Mutating a minibinder against a CENP-V/GFA domain

The target is a CENP-V/GFA domain-containing protein from Pseudomonadota: MTAKYTGQCLCGEIRYSVDVEPLFAGNCHCKDCQRSSGSAYIPAMLFPEQNVEVSGKAKYFETTADSGKTHSRGFCPNCGSQLFAKFGNFPGMLGIKAGTLDETSLYAPKLDFHVASAAGWDFMDPQLPKKQGAAQG

The starting design is a 71-residue helical minibinder: SYADLIRFLDYFAPDAIYRPRSMDQSGFSKDLKREHRELVRRFKRIKRDGASERAVREAIELAIIILIQLQ

Predicted starting complex, target first:
């Protein structure tokens, strides 16, 4: 086994491994991500779900965006750690929150998005591209 | 594998290409419109001529970047 990405929840009951590079990595600053994490943003990697091996059982909380697309956030029911996301826009993909990585230095985001909602104390790398959203340039 | 990458491209690129066309585009950013045109160009080239694994990965990433902006 030569997994490149491994991680776990705070209590260690949920663990994952992935042997491929993510198809996308970026920071989401939207208000839902702020509320769900209790933090400034979510550092997200998007992997094909079939490439992610998970042990333990995450529980999911689902919301529906104004677009009608679903978003499910997976967390450890024992310790509360937020690990995963599933999106109606990206069926077959699993989002992994980079704060759960055993080696967090592997996280290499490509952009900051939904930055219009960012908190005033949110520090961002000025070299990363910024995206507001489709309706506002 | 390469075959898996092609399956992901075929899964995401059509949605990233056609969904913006069906929406009111009056508020779309200049960057989003440019990204959309680039994805159309890349997808057509890949389907006609094939591409390296890297080129397919880059097209998939571009499709995802477009789709996250459309949420």

The site centres on a hydrophobic patch formed by the target's L23, F24, L46, F90 and M93, with L111, F113 and the lysines K110 and K131 nearby. The binder meets it with aromatic residues from helix 1 and aliphatic residues from helix 3, while acidic side chains pair with the lysines. All structures and effects here come from computation, not experiment.

Each mutant changes the binder's parent sequence, meaning the best design so far, and is compared with it.

Would the I64S, Q71T mutant be preferred over the parent sequence for engaging the target? No, the parent is predicted to bind far better. The mutant has no reliable pose. In the parent, I64 on helix 3 rests against the target's F24, L46 and F90, while the terminal Q71 only grazes N89 and H114. A small, polar serine probably leaves that hydrophobic patch poorly covered, though Q71T may contribute.

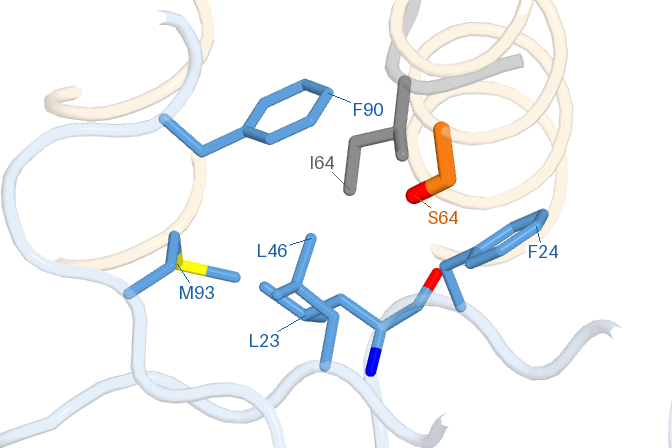
I64S laid onto the parent's pose near target F24, L46 and F90, with the old side chain gray, the new one orange and target residues blue. In every panel, a dashed line is a polar contact in that particular model; a bond that most other predictions lack is treated as absent in the text.

Is the interaction likely to be reinforced by R19F and D31Y? No, it is likely undermined. R19 on helix 1 hydrogen-bonds to the target's N89, although it lies near the like-charged K69, and D31 on helix 2 forms a salt bridge with the target's K131. Neither aromatic replacement finds a lasting contact, so the mutant seems to give up polar interactions for nothing in return.

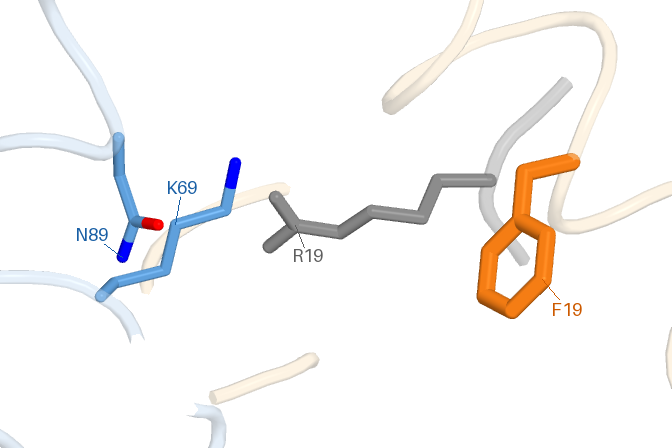
R19F with target K69 and N89.

Which direction does the predicted affinity move with R57V and L67R? Sharply downward, and no dependable pose emerges. Both positions lie on helix 3, where R57 only brushes the target's E21 and L23 but L67 leans on its F90. Putting a charge where leucine covers an aromatic ring is a plausible cause, although the two mutations cannot be separated.

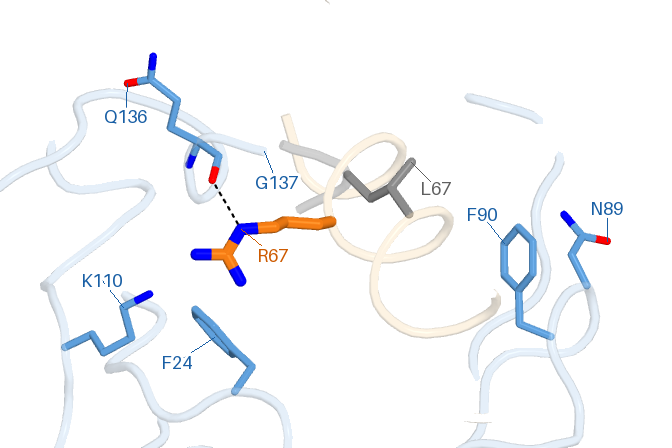
L67R with target residues including F24, F90 and K110.

Do F8V and E61D strengthen or weaken the modelled complex? They weaken it. F8 on helix 1 sits against the target's L23, P48 and M93, and E61 on helix 3 pairs with its K110. Both replacements are shorter, and neither holds a contact. The binder shifts, picking up the target's A135, N89 and F87, while binder I60, I64 and I65 lose target L23, L46 and F24, respectively. Reach appears to matter here, even when chemical character is kept.

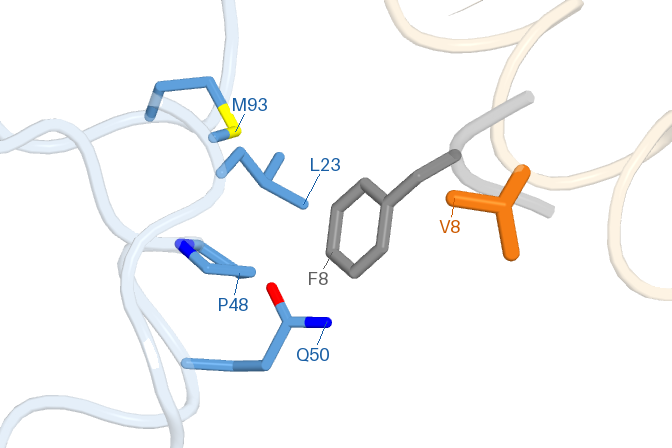
F8V with target L23, P48, Q50 and M93.

Would the F8Y, P14G mutant be preferred over the parent? Yes, it is predicted to bind better. Tyrosine keeps the ring against the target's L23, P48 and M93, and its hydroxyl adds a hydrogen bond to Q50, which suits a hydrophobic patch with a polar rim. Position 14, also on helix 1, makes no stable contact either way, but removing proline could alter the helix, so the credit may be shared. Binder F28 loses its contact with target A134. Both mutations enter the parent sequence.

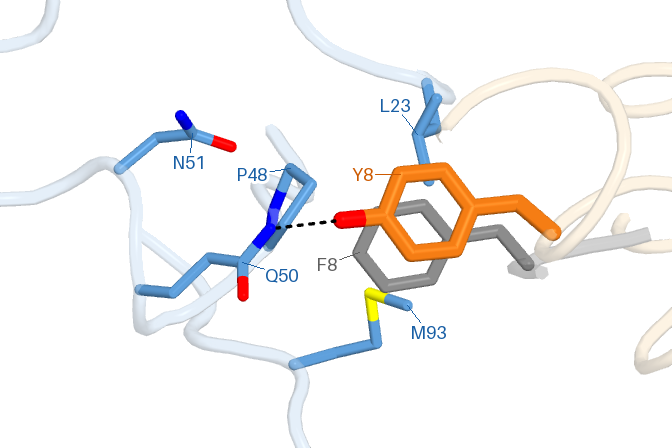
F8Y with target L23, P48, Q50 and M93.

Are G27K and E61P likely to reinforce the interaction? No, they likely undermine it badly. The loop residue G27 just reaches the target's A134, and lysine finds no partner there. E61, which now lies against the target's K110, becomes a proline that only skims L23 and F24. Binder L32 also comes away from target A134. Proline removes the negative charge and may distort helix 3, which carries much of the interface.

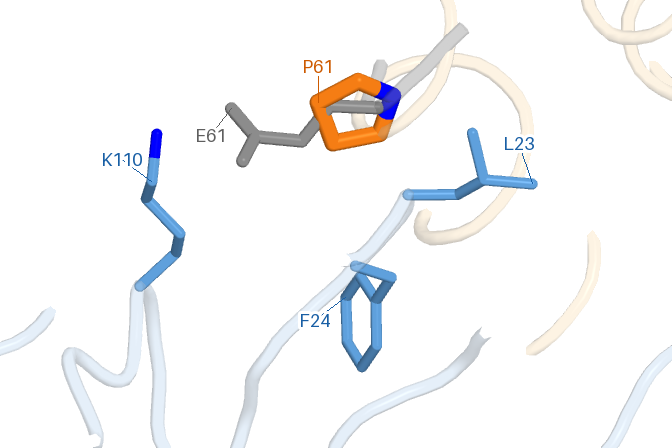
E61P with target L23, F24 and K110.

Where does the predicted affinity go with D31S and Q71L? Downward. Serine barely reaches the target's K131, ending the salt bridge made by D31. At the binder's tail, Q71 makes a backbone hydrogen bond to the target's Q136, whereas leucine settles against N89 and F90. The new packing apparently does not repay the lost polar contacts.

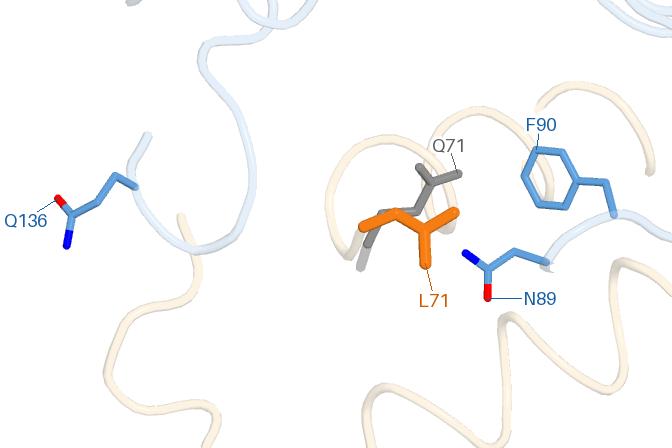
Q71L with target N89, F90 and Q136.

Do Y11F and I65V strengthen or weaken the complex? In the prediction they do neither, and the parent stays. Phenylalanine on helix 1 covers the target's P91 as tyrosine does, and valine on helix 3 retains isoleucine's contacts with the target's F24 and L111. Trimming a hydroxyl and a methyl group seems tolerable when the same nonpolar surfaces still meet.

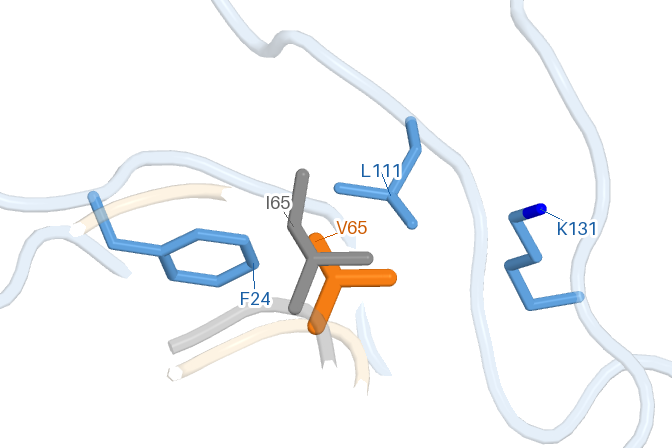
I65V with target F24, L111 and K131.

Would the R57N, E61F mutant be favored over the parent? No, the parent is expected to bind far better, and the mutant cannot be placed with confidence. In the parent, R57 lightly touches the target's E21, P22 and L23, and E61 lies along K110. The mutant removes two charges from one face of helix 3, and may suffer from setting a bulky ring where an acid complements a lysine.

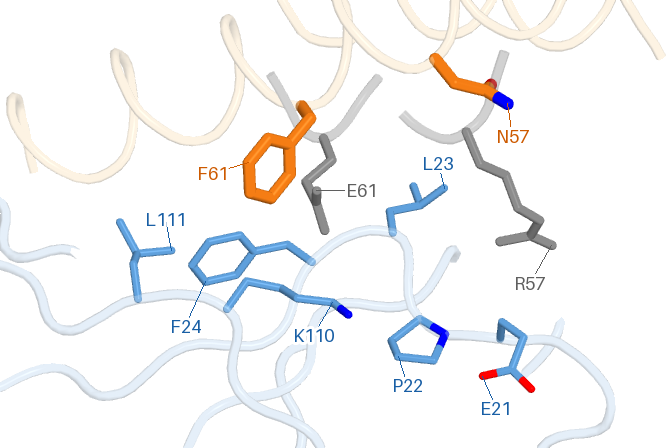
E61F and R57N with target residues including E21, L23 and K110.

Is the interaction likely to be reinforced by R57I and Q71I? No, it is likely much undermined. Position 57 loses its light contact with the target's E21 to L23, and position 71 trades its backbone hydrogen bond to target Q136 for packing on F87. Binder I68 gains a backbone hydrogen bond to target H114. These modest changes do not explain so large a drop.

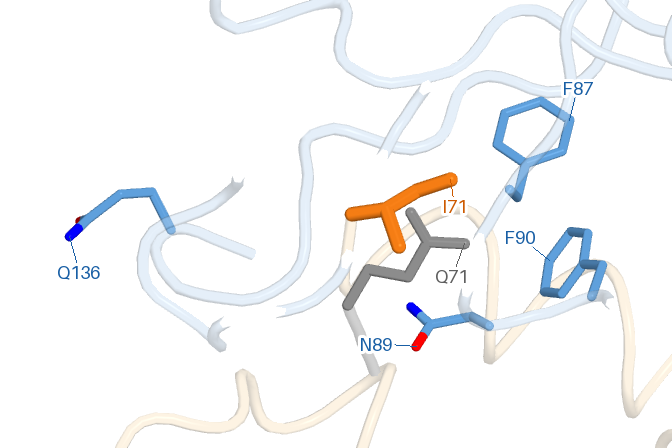
Q71I with target F87, N89, F90 and Q136.

Which way does the predicted affinity move with I68N and Q69E? Far downward. Near the end of helix 3, I68 nestles among the target's F24, F90 and F113, but asparagine keeps only F113. Q69 rests on the target's K131 and makes a backbone-to-backbone hydrogen bond with A134. Glutamate forms a salt bridge with K131 but loses that bond, and binder L32 also leaves A134. The new charge pair seems too little to offset these losses.

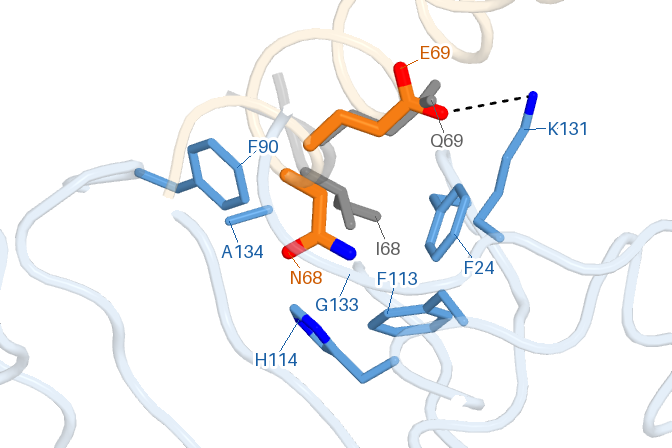
Q69E and I68N with target residues including F24, F113, K131 and A134.

Do Y8M and I68G strengthen or weaken the modelled complex? They weaken it greatly, leaving no trustworthy pose. Methionine lacks the ring that Y8 lays on the target's L23, P48 and M93, and the hydroxyl that bonds to Q50. Glycine offers no side chain to the target's F24, F90 and F113. Losing grip on two helices at once probably accounts for the result.

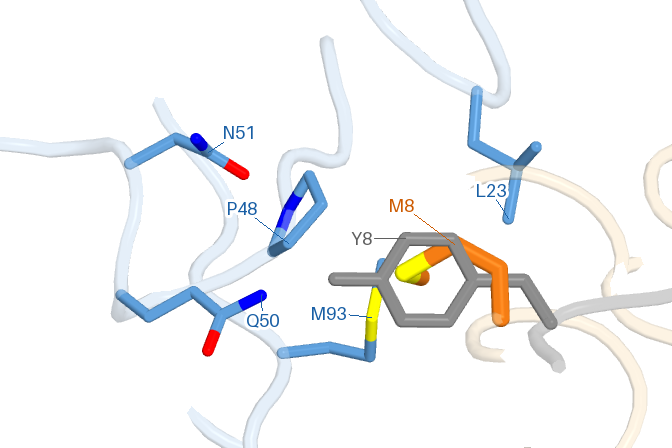
Y8M with target L23, P48, Q50 and M93.

Would the L32W, R57W mutant be preferred for engaging the target? No, the parent is predicted to bind far better. W32 on helix 2 keeps leucine's contact with the target's A134, which binder F28 also regains. W57 goes beyond arginine's light touch to hydrogen-bond with the backbone of target P22. However, binder Y8 loses target L23. The large rings may disturb the fit, but the contacts alone do not account for the size of the loss.

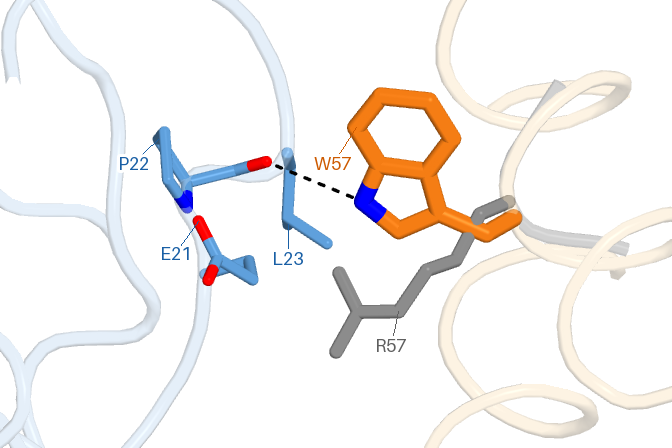
R57W with target E21, P22 and L23.

Is the interaction likely to be reinforced by R19Q and P20Y? Yes, it is likely reinforced. Neither of these helix 1 positions holds a consistent target contact in the parent or the mutant, although binder F28 returns to target A134. The effect may be indirect, since replacing proline could steady the helix and glutamine removes a positive charge. Both mutations join the parent sequence.

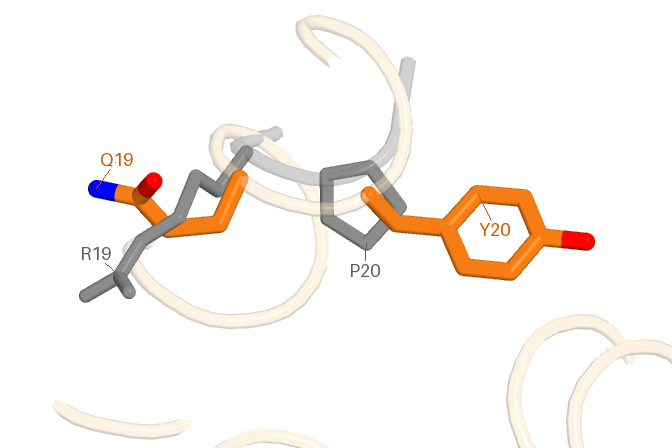
R19Q and P20Y, with no target residue close enough to be drawn.

Which direction does the predicted affinity take with D24L and I64E? Steeply downward. Binder position 24 lies in a loop and has no lasting target contact with either side chain. I64 now touches the target's L23, F24 and F90, and glutamate retains only F24. As with serine earlier, a polar group is probably a poor match for this nonpolar surface.

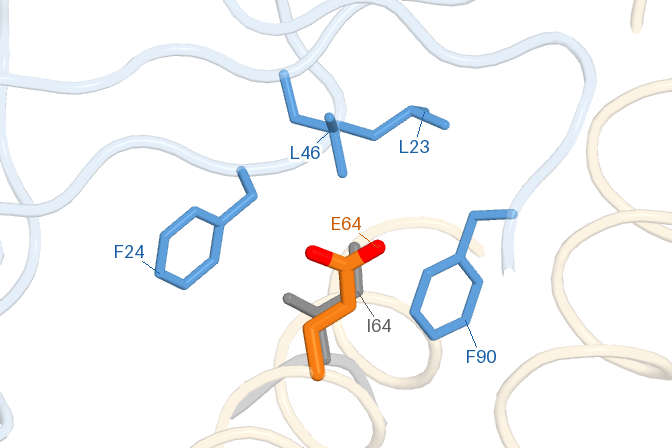
I64E with target L23, F24, L46 and F90.

Do R57T and Q71H strengthen or weaken the predicted complex? They weaken it. In this parent, R57 hydrogen-bonds to the backbone of the target's E21, and the much shorter threonine loses that contact. Q71 grazes the target's H114, and histidine adds only a faint touch on K69. The missing hydrogen bond is the most visible candidate for the decline.

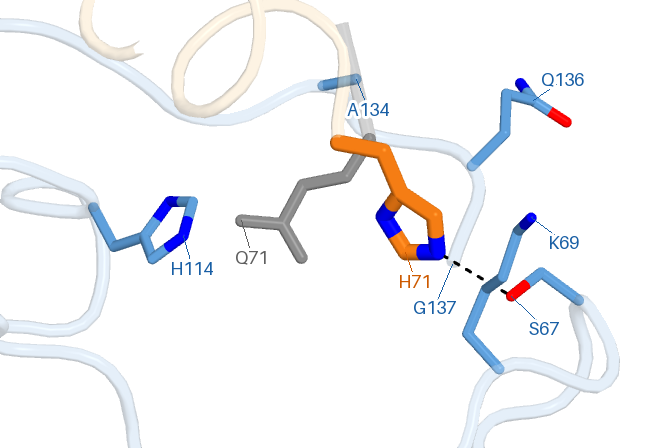
Q71H with target residues including K69 and H114.

Would the D15E, I68D mutant be preferred over the parent? No, neither is predicted to bind better, so the parent stays. On helix 1, position 15 loses a marginal contact with the target's N89. Aspartate at 68 gives up the target's F24, keeps F113, and both packs against and hydrogen-bonds to H114. Elsewhere, binder Q19 bonds to target N89 and binder E61 forms a salt bridge with K110, while binder D4 and R57 lose their bonds to Q50 and E21. Gains and losses appear to cancel.

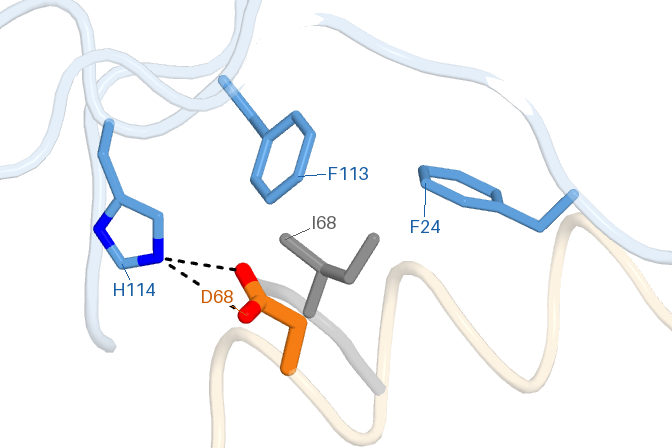
I68D with target F24, F113 and H114.

The best design carries F8Y, P14G, R19Q and P20Y, and is predicted to bind far better than the start, with a confidently modelled interface: SYADLIRYLDYFAGDAIYQYRSMDQSGFSKDLKREHRELVRRFKRIKRDGASERAVREAIELAIIILIQLQ

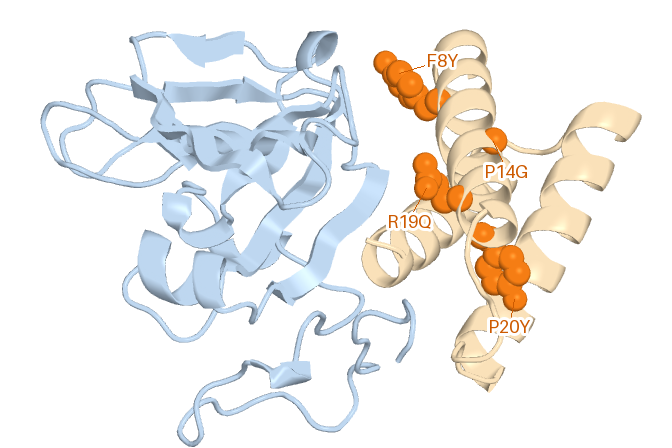
The final complex, with the target pale blue, the binder pale orange and side chains that differ from the start as orange spheres.

What does this target want? The predictions favor a hydrophobic face on helix 3, with binder I60, I64, I65 and L67 covering target L23, F24, F90 and L111. Valine can serve at 65, but mutants with polar or charged residues at 64 or 67 fare badly. Binder position 68 is less strict: isoleucine fits target F24 and F113, and an aspartate reaching H114 breaks even alongside D15E, while the asparagine and glycine mutants fall well behind.

On helix 1, the predictions favor aromatics: tyrosine at 8 for target P48, M93 and Q50, tyrosine or phenylalanine at 11 for P91, and F12 for F90 and M93. Both improving mutants also remove a proline from this helix.

Around the rim, they favor keeping binder D31, E35 and E61 near the target's lysines, R57 by its E21, Q69 bonded to the backbone of its A134, and Q71 at the tail. Because the mutations come in pairs, these preferences are inferences. The changes to avoid appear to be shrinking the main packing residues, putting proline in helix 3, and trading polar rim residues for hydrophobic bulk.